Biochemist: The target is the bacterial hydrogenase maturation factor HypA: MHELSIATAIVEQAGEIARADGSDRVSSVTVRVGELAGVVPDALHFAFEVAREGTPLAGARLVVEPVTARAWCGGCAEEFTLGMPPFFWCPHCDRPSQELRSGRELEITGVEAVL

The starting binder is a nanobody: QVQLVESGGGLVQAGGSLRLSCAASGRTFSIYATAWFRRAPGKEREFVAAIHWPGGSTYYTDSVKGRFTISRDHAKNTVSLQMNSLRPEDTAVYYCAAILSGGSTTELFDSWGQGTRVTVSA

The predicted pose of the binder on its target:
């Protein structure tokens, strides 16, 4: 259900992008998905196959680009990778961080139209 | 879409014990970790203890090791902080916070409770 709602939104937004470019059919959609976005890539692929039926995205493939979860250490002025489940201590100073720099992305970064 | 509510704070004499609870509601399946922070008067909020929901690994700041124990009740969606051998310097407002899947793009802990006050008298 969660992934189906996301997939439906992707199909709608990609369709709008394609129509704005003068196209009525989409061949692929690229989406950035962060490790902390709460989205299972395999489930999103399945949900996309369901959601694309009867839309301009019928037959389109979904390309998922994963994004690593990273936090900021203000004391060291450096980013560090959190891992999964998130380990939020800076590896240099061992202080906990509360500032996220990447890992919650859920955004369309490309739409390819059928010529 | 997770709400956190702390309880269990109060007034206690040095050497005493308190047990804090953090009840989670809403989309609790999205919780990766719960942590306790505290803010003493005139000081910045500081980390106290954390527990990962998958796997149950626990972490403590040095000043509370051996005295505080964090635990999770899976059935009740609660995280508890057992505080033993309390000292006046443990006096603070204690907050629970959660790391969520699908939360804020800039805040790692994006759900916070309102806080529960702990006062330790000499």
């Amino acid at each position: 259900m969660h992934e189906l709602s996301i997939a439906t939104a992707i199909v709608e937004q990609a369709g709008e992008i394609a129509r704005a470019d003068g196209s009525d059919r989409v061949s692929s959609v690229t989406v950035r998905v962060g490790e902390l976005a709460g989205v299972v890539p395999d489930a999103l692929h399945f949900a996309f196959e369901v959601a694309r039926e009867g839309t301009p995205l019928a037959g389109a493939r979904l390309v998922v680009e994963p994004v690593t979860a990273r936090a900021w250490c203000g004391g060291c002025a450096e980013e560090f990778t959190l891992g999964m489940p998130p380990f939020f201590w800076c590896p240099h100073c061992d202080r906990p961080s509360q500032e996220l720099r990447s890992g919650r992305e859920l955004e369309i970064t490309g739409v390819e139209a059928v010529l | 879409q997770v709400q956190l509510v702390e309880s269990g704070g109060g007034l206690v004499q040095a050497g005493g014990s308190l047990r804090l609870s953090c009840a989670a509601s809403g989309r609790t399946f999205s919780i990766y970790a719960t942590a306790w922070f505290r803010r003493a008067p005139g000081k910045e909020r500081e980390f106290v203890a954390a527990i990962h929901w998958p796997g149950g690994s626990t972490y403590y700041t040095d000043s509370v090791k051996g005295r505080f124990t964090i635990s999770r009740d899976h059935a009740k969606n609660t995280v508890s902080l057992q505080m033993n051998s309390l000292r006046p310097e443990d006096t603070a407002v204690y907050y629970c916070a959660a790391i969520l899947s699908g939360g804020s793009t800039t805040e790692l802990f994006d759900s916070w409770g309102q806080g529960t006050r702990v006062t330790v008298s000499a």

Where do they meet?

Structural biologist: Mostly on HypA's loops. The binder covers a hydrophobic stretch, target P85 to W89, while its CDR3 backbone hydrogen-bonds to target L36, Q98, L100 and R104. Numbering is sequential along each chain. All structures and binding effects here are computed, not measured.

Biochemist: Would ordering Y59W, G102S, G103P and E107R together give me a better binder?

Structural biologist: Binder Y59 rests on target F87 and W89, G102 bonds to target L36, and G103 grazes target R104, which E107's backbone binds. No, the prediction is a far worse binder, with no reliable pose. Replacing two glycines may restrict CDR3.

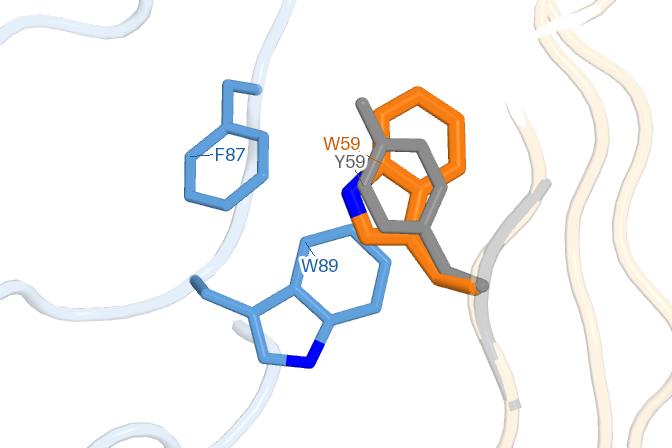
Y59W overlaid on the earlier pose, with the old side chain gray, the new one orange, and target F87 and W89 blue. Throughout, dashed lines are the polar contacts of just the one model drawn; a bond that most other predictions lack is treated as absent in the text.

Biochemist: Predict the consequence of E107D for target engagement.

Structural biologist: Binder E107 hydrogen-bonds to target R104 through its backbone. Probably no change in engagement, so the starting design remains the incumbent, our best so far. Aspartate keeps that bond, which presumably depends little on side-chain length.

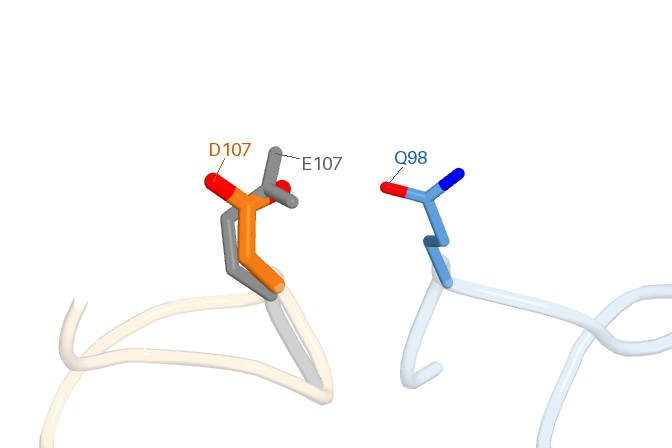
E107D beside target Q98.

Biochemist: What happens to binding with L100T, G103L, S104T and F109L?

Structural biologist: Binder L100 and S104 bond to target R104, G103 brushes it, and F109 lies against target F88 and Q98. Binding probably deteriorates sharply. No convincing complex emerges, perhaps partly because an aromatic contact is removed.

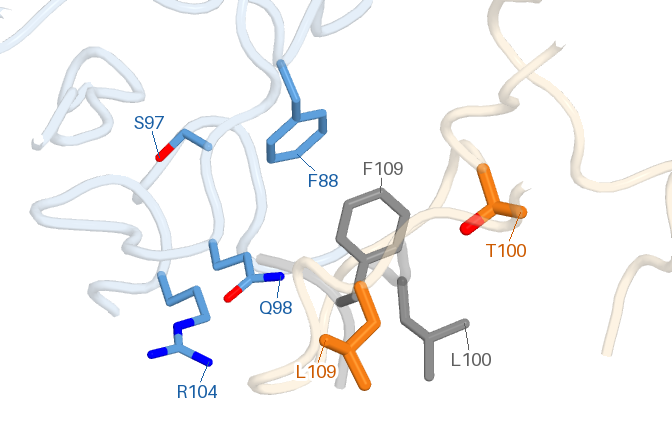
F109L and L100T with target F88, S97, Q98 and R104.

Biochemist: Would a candidate with R27D, P54A, L100F and G103P be a better order?

Structural biologist: Binder R27, P54 and G103 only skim target H2, P85 and R104, respectively; binder L100's backbone bonds to that arginine. No, expect a much worse binder. Its placement is uncertain, and proline may distort CDR3.

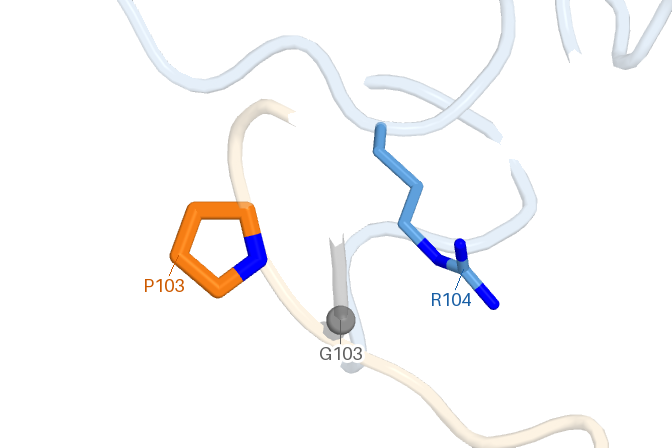
G103P on the earlier pose, near target R104.

Biochemist: Predict engagement with Y59F, L100M, L108I and D110Y.

Structural biologist: Binder Y59 and L108 cover the target's aromatic stretch, while binder L100, L108 and D110 hold target R104. Probably far weaker engagement, without a dependable pose. Tyrosine cannot replace D110's salt bridge, one plausible cause among four changes.

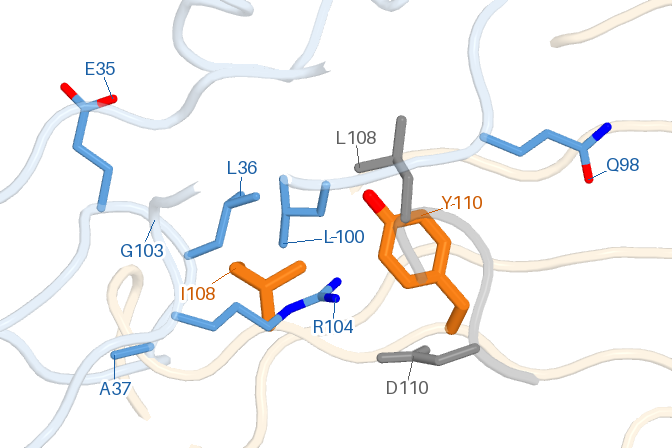
L108I and D110Y on the earlier pose, near target Q98, L100 and R104.

Biochemist: What happens when the binder carries Y32L, I99M, S101T and T105S?

Structural biologist: Binder Y32 and I99 both meet target P86; S101 lightly touches target L36, and T105 target R104. Binding probably deteriorates greatly. The pose is unresolved, possibly because packing around that proline changes.

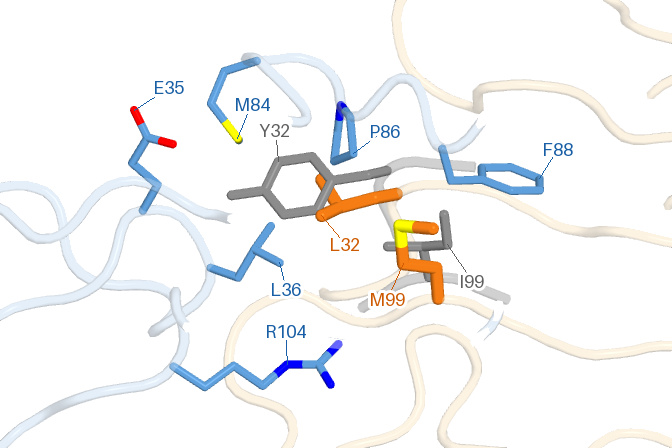
Y32L and I99M with target L36, M84, P86 and F88.

Biochemist: Would ordering L100Y, G102E, S104Q and F109T improve on the incumbent?

Structural biologist: The first three positions make backbone bonds to target R104 or L36, and binder F109 contacts target F88. No, a far worse binder is predicted, with no settled placement. Threonine may cover that ring poorly.

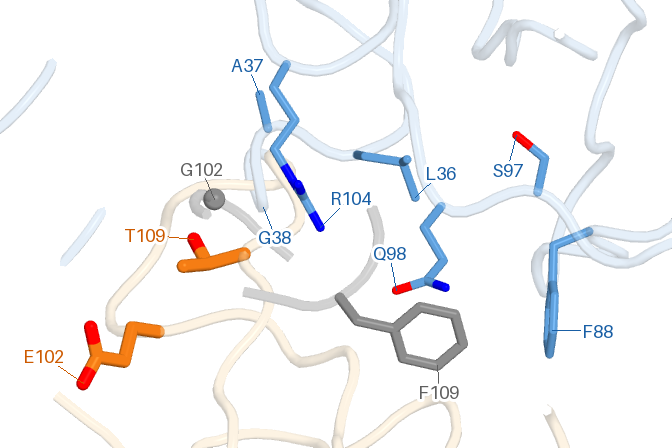
G102E and F109T on the earlier pose, near target L36, F88 and Q98.

Biochemist: Predict the consequence of L108I alone.

Structural biologist: Binder L108 nestles against target L82, F88 and Q98, with backbone bonds to target Q98 and R104. Probably weaker engagement. No trustworthy pose results; branching nearer the backbone may fit poorly in these surroundings.

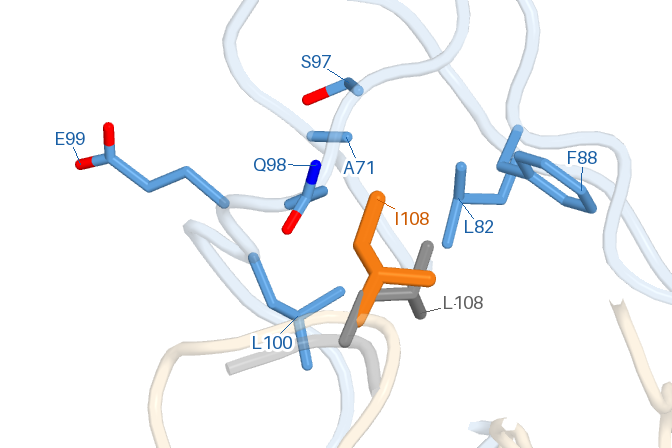
L108I among target L82, F88, Q98 and L100.

Biochemist: How does binding respond to R27S, H52V, S101W and G102Q?

Structural biologist: Binder H52 bonds to target P86, and G102 to target L36; binder R27 and S101 make only glancing contacts. Binding probably falls steeply, and the docking is uncertain. Valine lacks histidine's hydrogen bonding, and the added bulk may crowd CDR3.

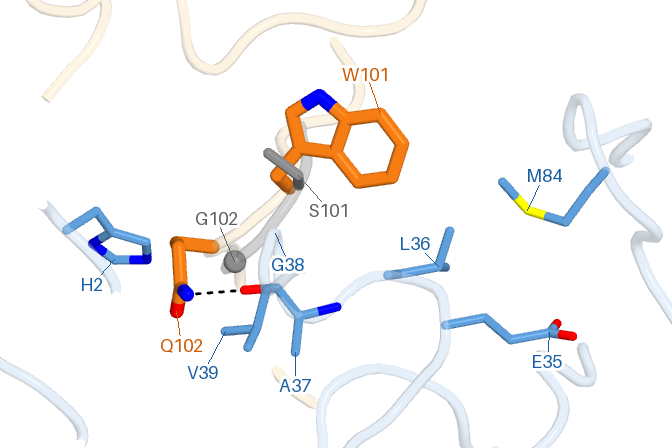
G102Q and S101W near target L36, A37 and G38.

Biochemist: Would Y32R, Y59D, S101V and T106Y give me a better binder?

Structural biologist: Binder Y32 and Y59 cover target P86 and W89, S101 grazes target L36, and T106 bonds to target L100. No, expect a much worse binder, lacking a clear pose. Charges may substitute poorly for those two rings.

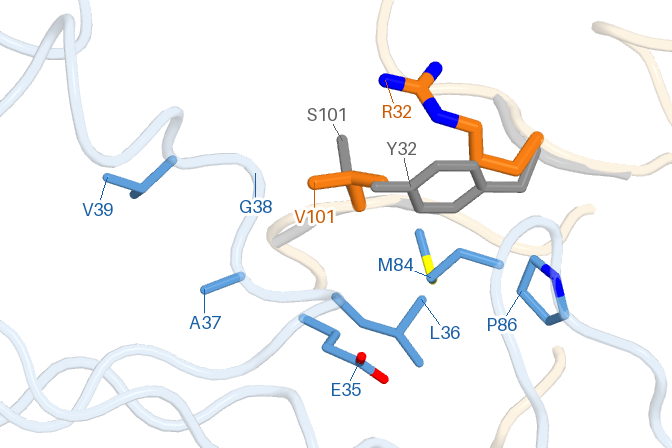
Y32R and S101V on the earlier pose, near target L36, M84 and P86.

Biochemist: Predict what T106W does to engagement.

Structural biologist: Binder T106 pairs backbone to backbone with target L100. Probably far weaker engagement. No credible arrangement appears, suggesting that this close approach cannot accommodate an indole.

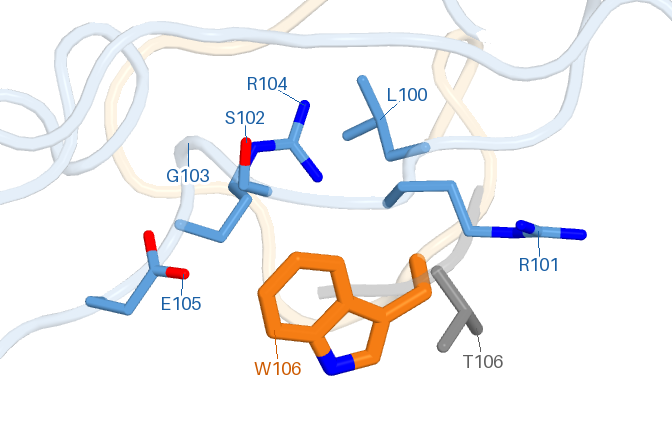
T106W beside target L100 through E105.

Biochemist: What happens with A50K, L100W, G102M and T106Q?

Structural biologist: Binder A50 sits against target F88; the other three make backbone bonds to target R104, L36 and L100, respectively. Binding probably deteriorates severely, with no firm pose. Every side chain grows, so crowding is plausible.

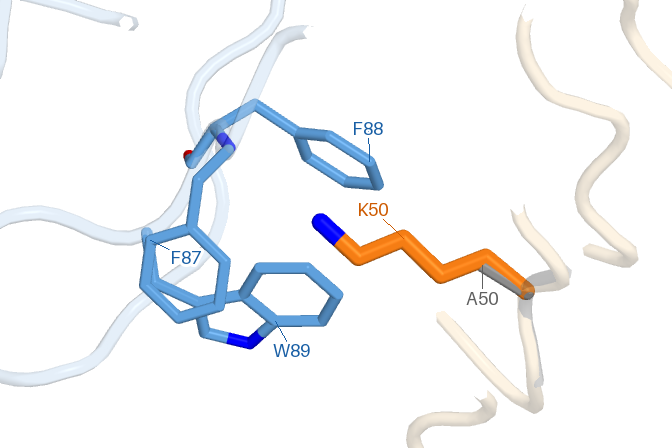
A50K on the earlier pose, facing target F87, F88 and W89.

Biochemist: Would ordering F109R get me a better binder?

Structural biologist: Binder F109 leans on target F88 and Q98. No, it is predicted to be far worse and cannot be placed reliably. Exchanging a ring for a positive charge likely spoils hydrophobic packing.

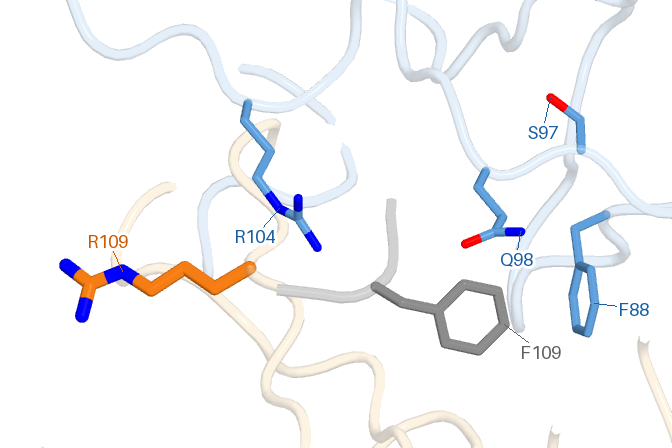
F109R on the earlier pose, near target F88, Q98 and R104.

Biochemist: Predict engagement with H52Y, I99F, S101A and L108I.

Structural biologist: Binder H52 meets target P85 and P86, I99 and L108 share target F88, and S101 skims target L36. Probably stronger engagement, and this candidate becomes the incumbent.

Binder Y52 hydrogen-bonds to the backbone of target P86 and F88 and lies against target F87. Binder F99 additionally reaches target L36 and L82, while I108 keeps its backbone bonds and shifts toward target S97, E99 and L100. Binder A101 stays peripheral, A50 loosens from target F88, and F109 from target Q98. The larger rings plausibly fill the hydrophobic surface better, though no mutation can be credited separately. L108I hurt alone, so its partners either outweigh it or change its fit.

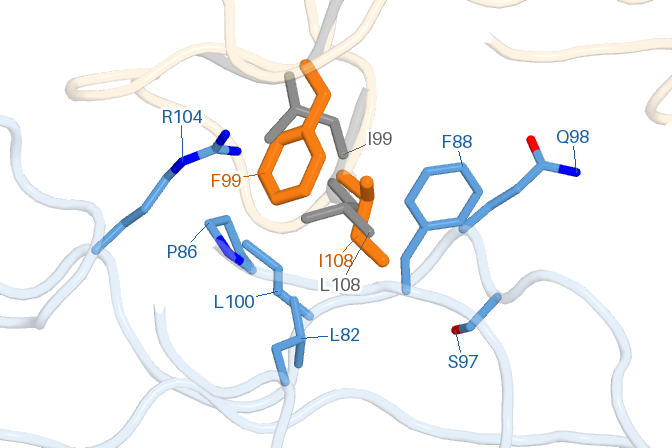
L108I and I99F with target L82, P86, F88 and Q98.

Biochemist: What happens to binding on adding F29S, L100G, T105S and T106G?

Structural biologist: Binder F29 has no lasting contact, binder L100 and T105 now both bond to target R104, and T106 pairs with target L100. Binding probably improves, and all four carry forward. Those backbone bonds persist, and binder G102 gains one to target R104. Smaller residues may let CDR3 wrap that arginine more closely.

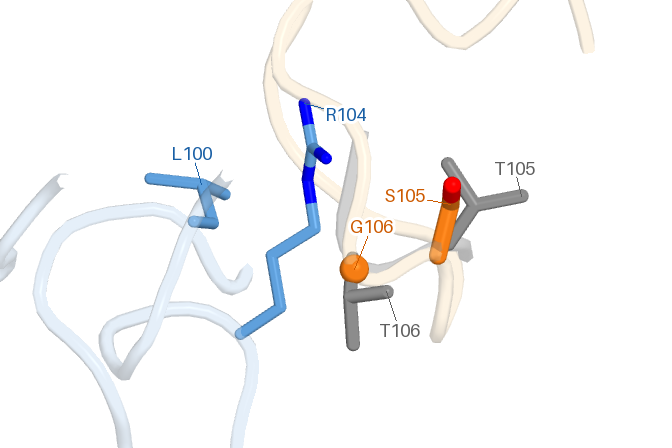
T106G and T105S beside target L100 and R104.

Biochemist: Would ordering Y32L, Y52H, F99I and I108L beat what I have now?

Structural biologist: Binder Y32 covers target L36, M84 and P86; the other three surround target F88. No, an equivalent binder is predicted, so the incumbent stays. Binder L32 loses target L36, but the three reversions recover their original contacts, and binder F47, A50 and F109 regain packing. The two arrangements may be comparable ways of covering this surface.

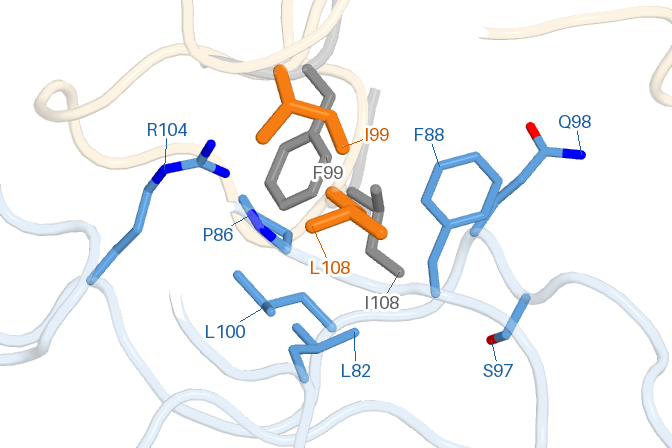
I108L and F99I with target L82, P86, F88 and Q98.

Biochemist: Predict the consequence of A50M, G103W, S105Y and I108S.

Structural biologist: Binder A50 grazes target F88, G103 and S105 adjoin target R104, and I108 lies along target F88 and Q98 to L100. Probably much weaker engagement, with no well-defined pose. Serine gives up hydrophobic surface, while the larger residues may obstruct the fit.

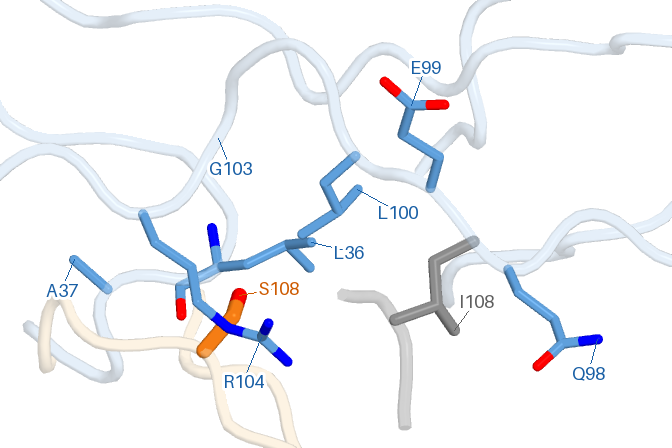
I108S on the earlier pose, near target Q98, E99 and L100.

Biochemist: What happens when the binder carries R27E, Y52W, A101W and F109Y?

Structural biologist: Binder R27 and A101 brush target H2 and L36, respectively; Y52 bonds to target P86 and F88, and F109 meets the latter's ring. Binding probably deteriorates markedly. Placement is unreliable, perhaps from tryptophan's bulk or the loss of Y52's hydroxyl.

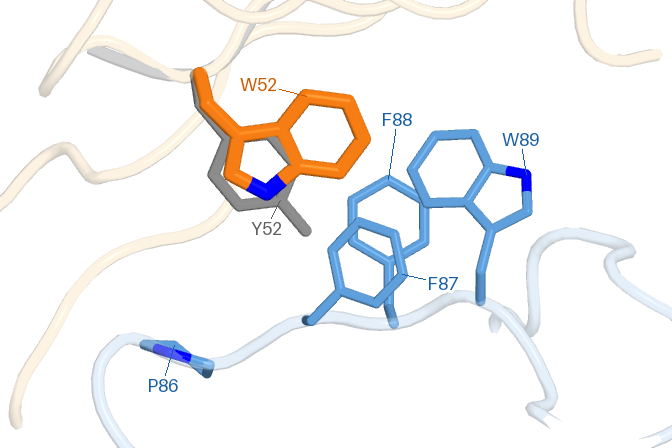
Y52W on the earlier pose, against target P86 through W89.

Biochemist: Would ordering S57R give me a better binder?

Structural biologist: Binder S57, in CDR2, has no consistent target contact. Yes, a better binder is predicted, and the mutation is kept. Arginine lies against target F87 and W89 and forms a salt bridge with target D94. Its length probably lets it cross the rings and reach the acid. Nearby contacts shift too: binder Y32 trades target L36 and M84 for P85, and binder A33 gains target F88.

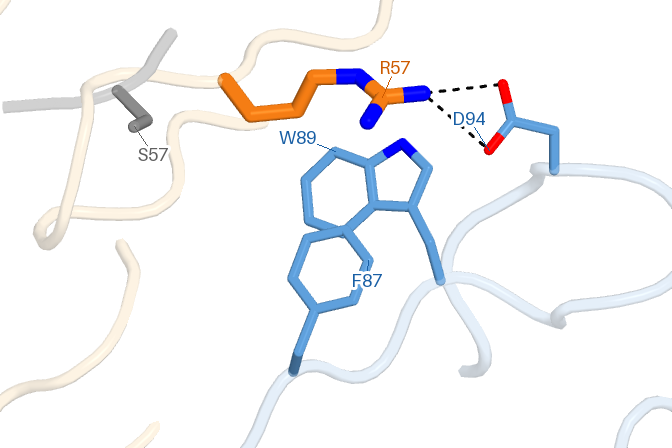
S57R with target F87, W89 and D94.

Biochemist: Which candidate is best overall?

Structural biologist: That one, predicted to bind far better than the start. It carries F29S, H52Y, S57R, I99F, L100G, S101A, T105S, T106G and L108I: QVQLVESGGGLVQAGGSLRLSCAASGRTSSIYATAWFRRAPGKEREFVAAIYWPGGRTYYTDSVKGRFTISRDHAKNTVSLQMNSLRPEDTAVYYCAAFGAGGSSGEIFDSWGQGTRVTVSA

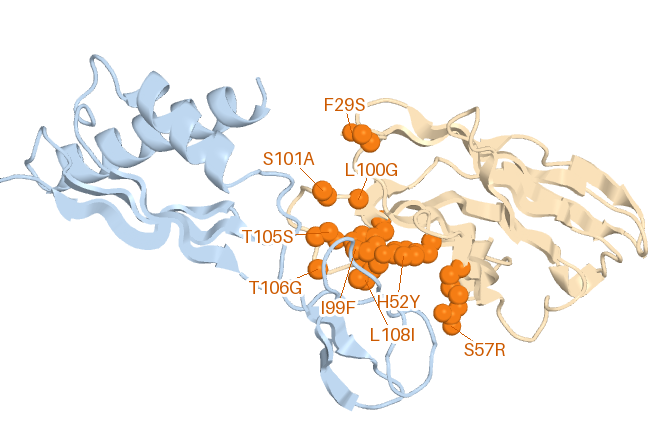
The final complex, with the target pale blue, the binder pale orange and the changed side chains as orange spheres.

Biochemist: So what does HypA want from a binder?

Structural biologist: The predictions favor hydrophobic cover for target P85 to W89, supplied by binder Y32, Y52, Y59, F99, I108 and F109, although a set with L32, H52, I99 and L108 does about as well. At the edge, they favor arginine at binder position 57, reaching target D94.

They also favor a CDR3 whose backbone can pair with target L36, Q98 and L100 and surround target R104. Small residues at binder positions 100 to 103, 105 and 106 appear to suit that role, with acidic D110 supplying a salt bridge.

The clearest things to avoid are tryptophan at binder 106, arginine at 109, and L108I unaccompanied. Enlarging the loop's glycines also looks unfavorable, though that evidence comes only from combined mutations.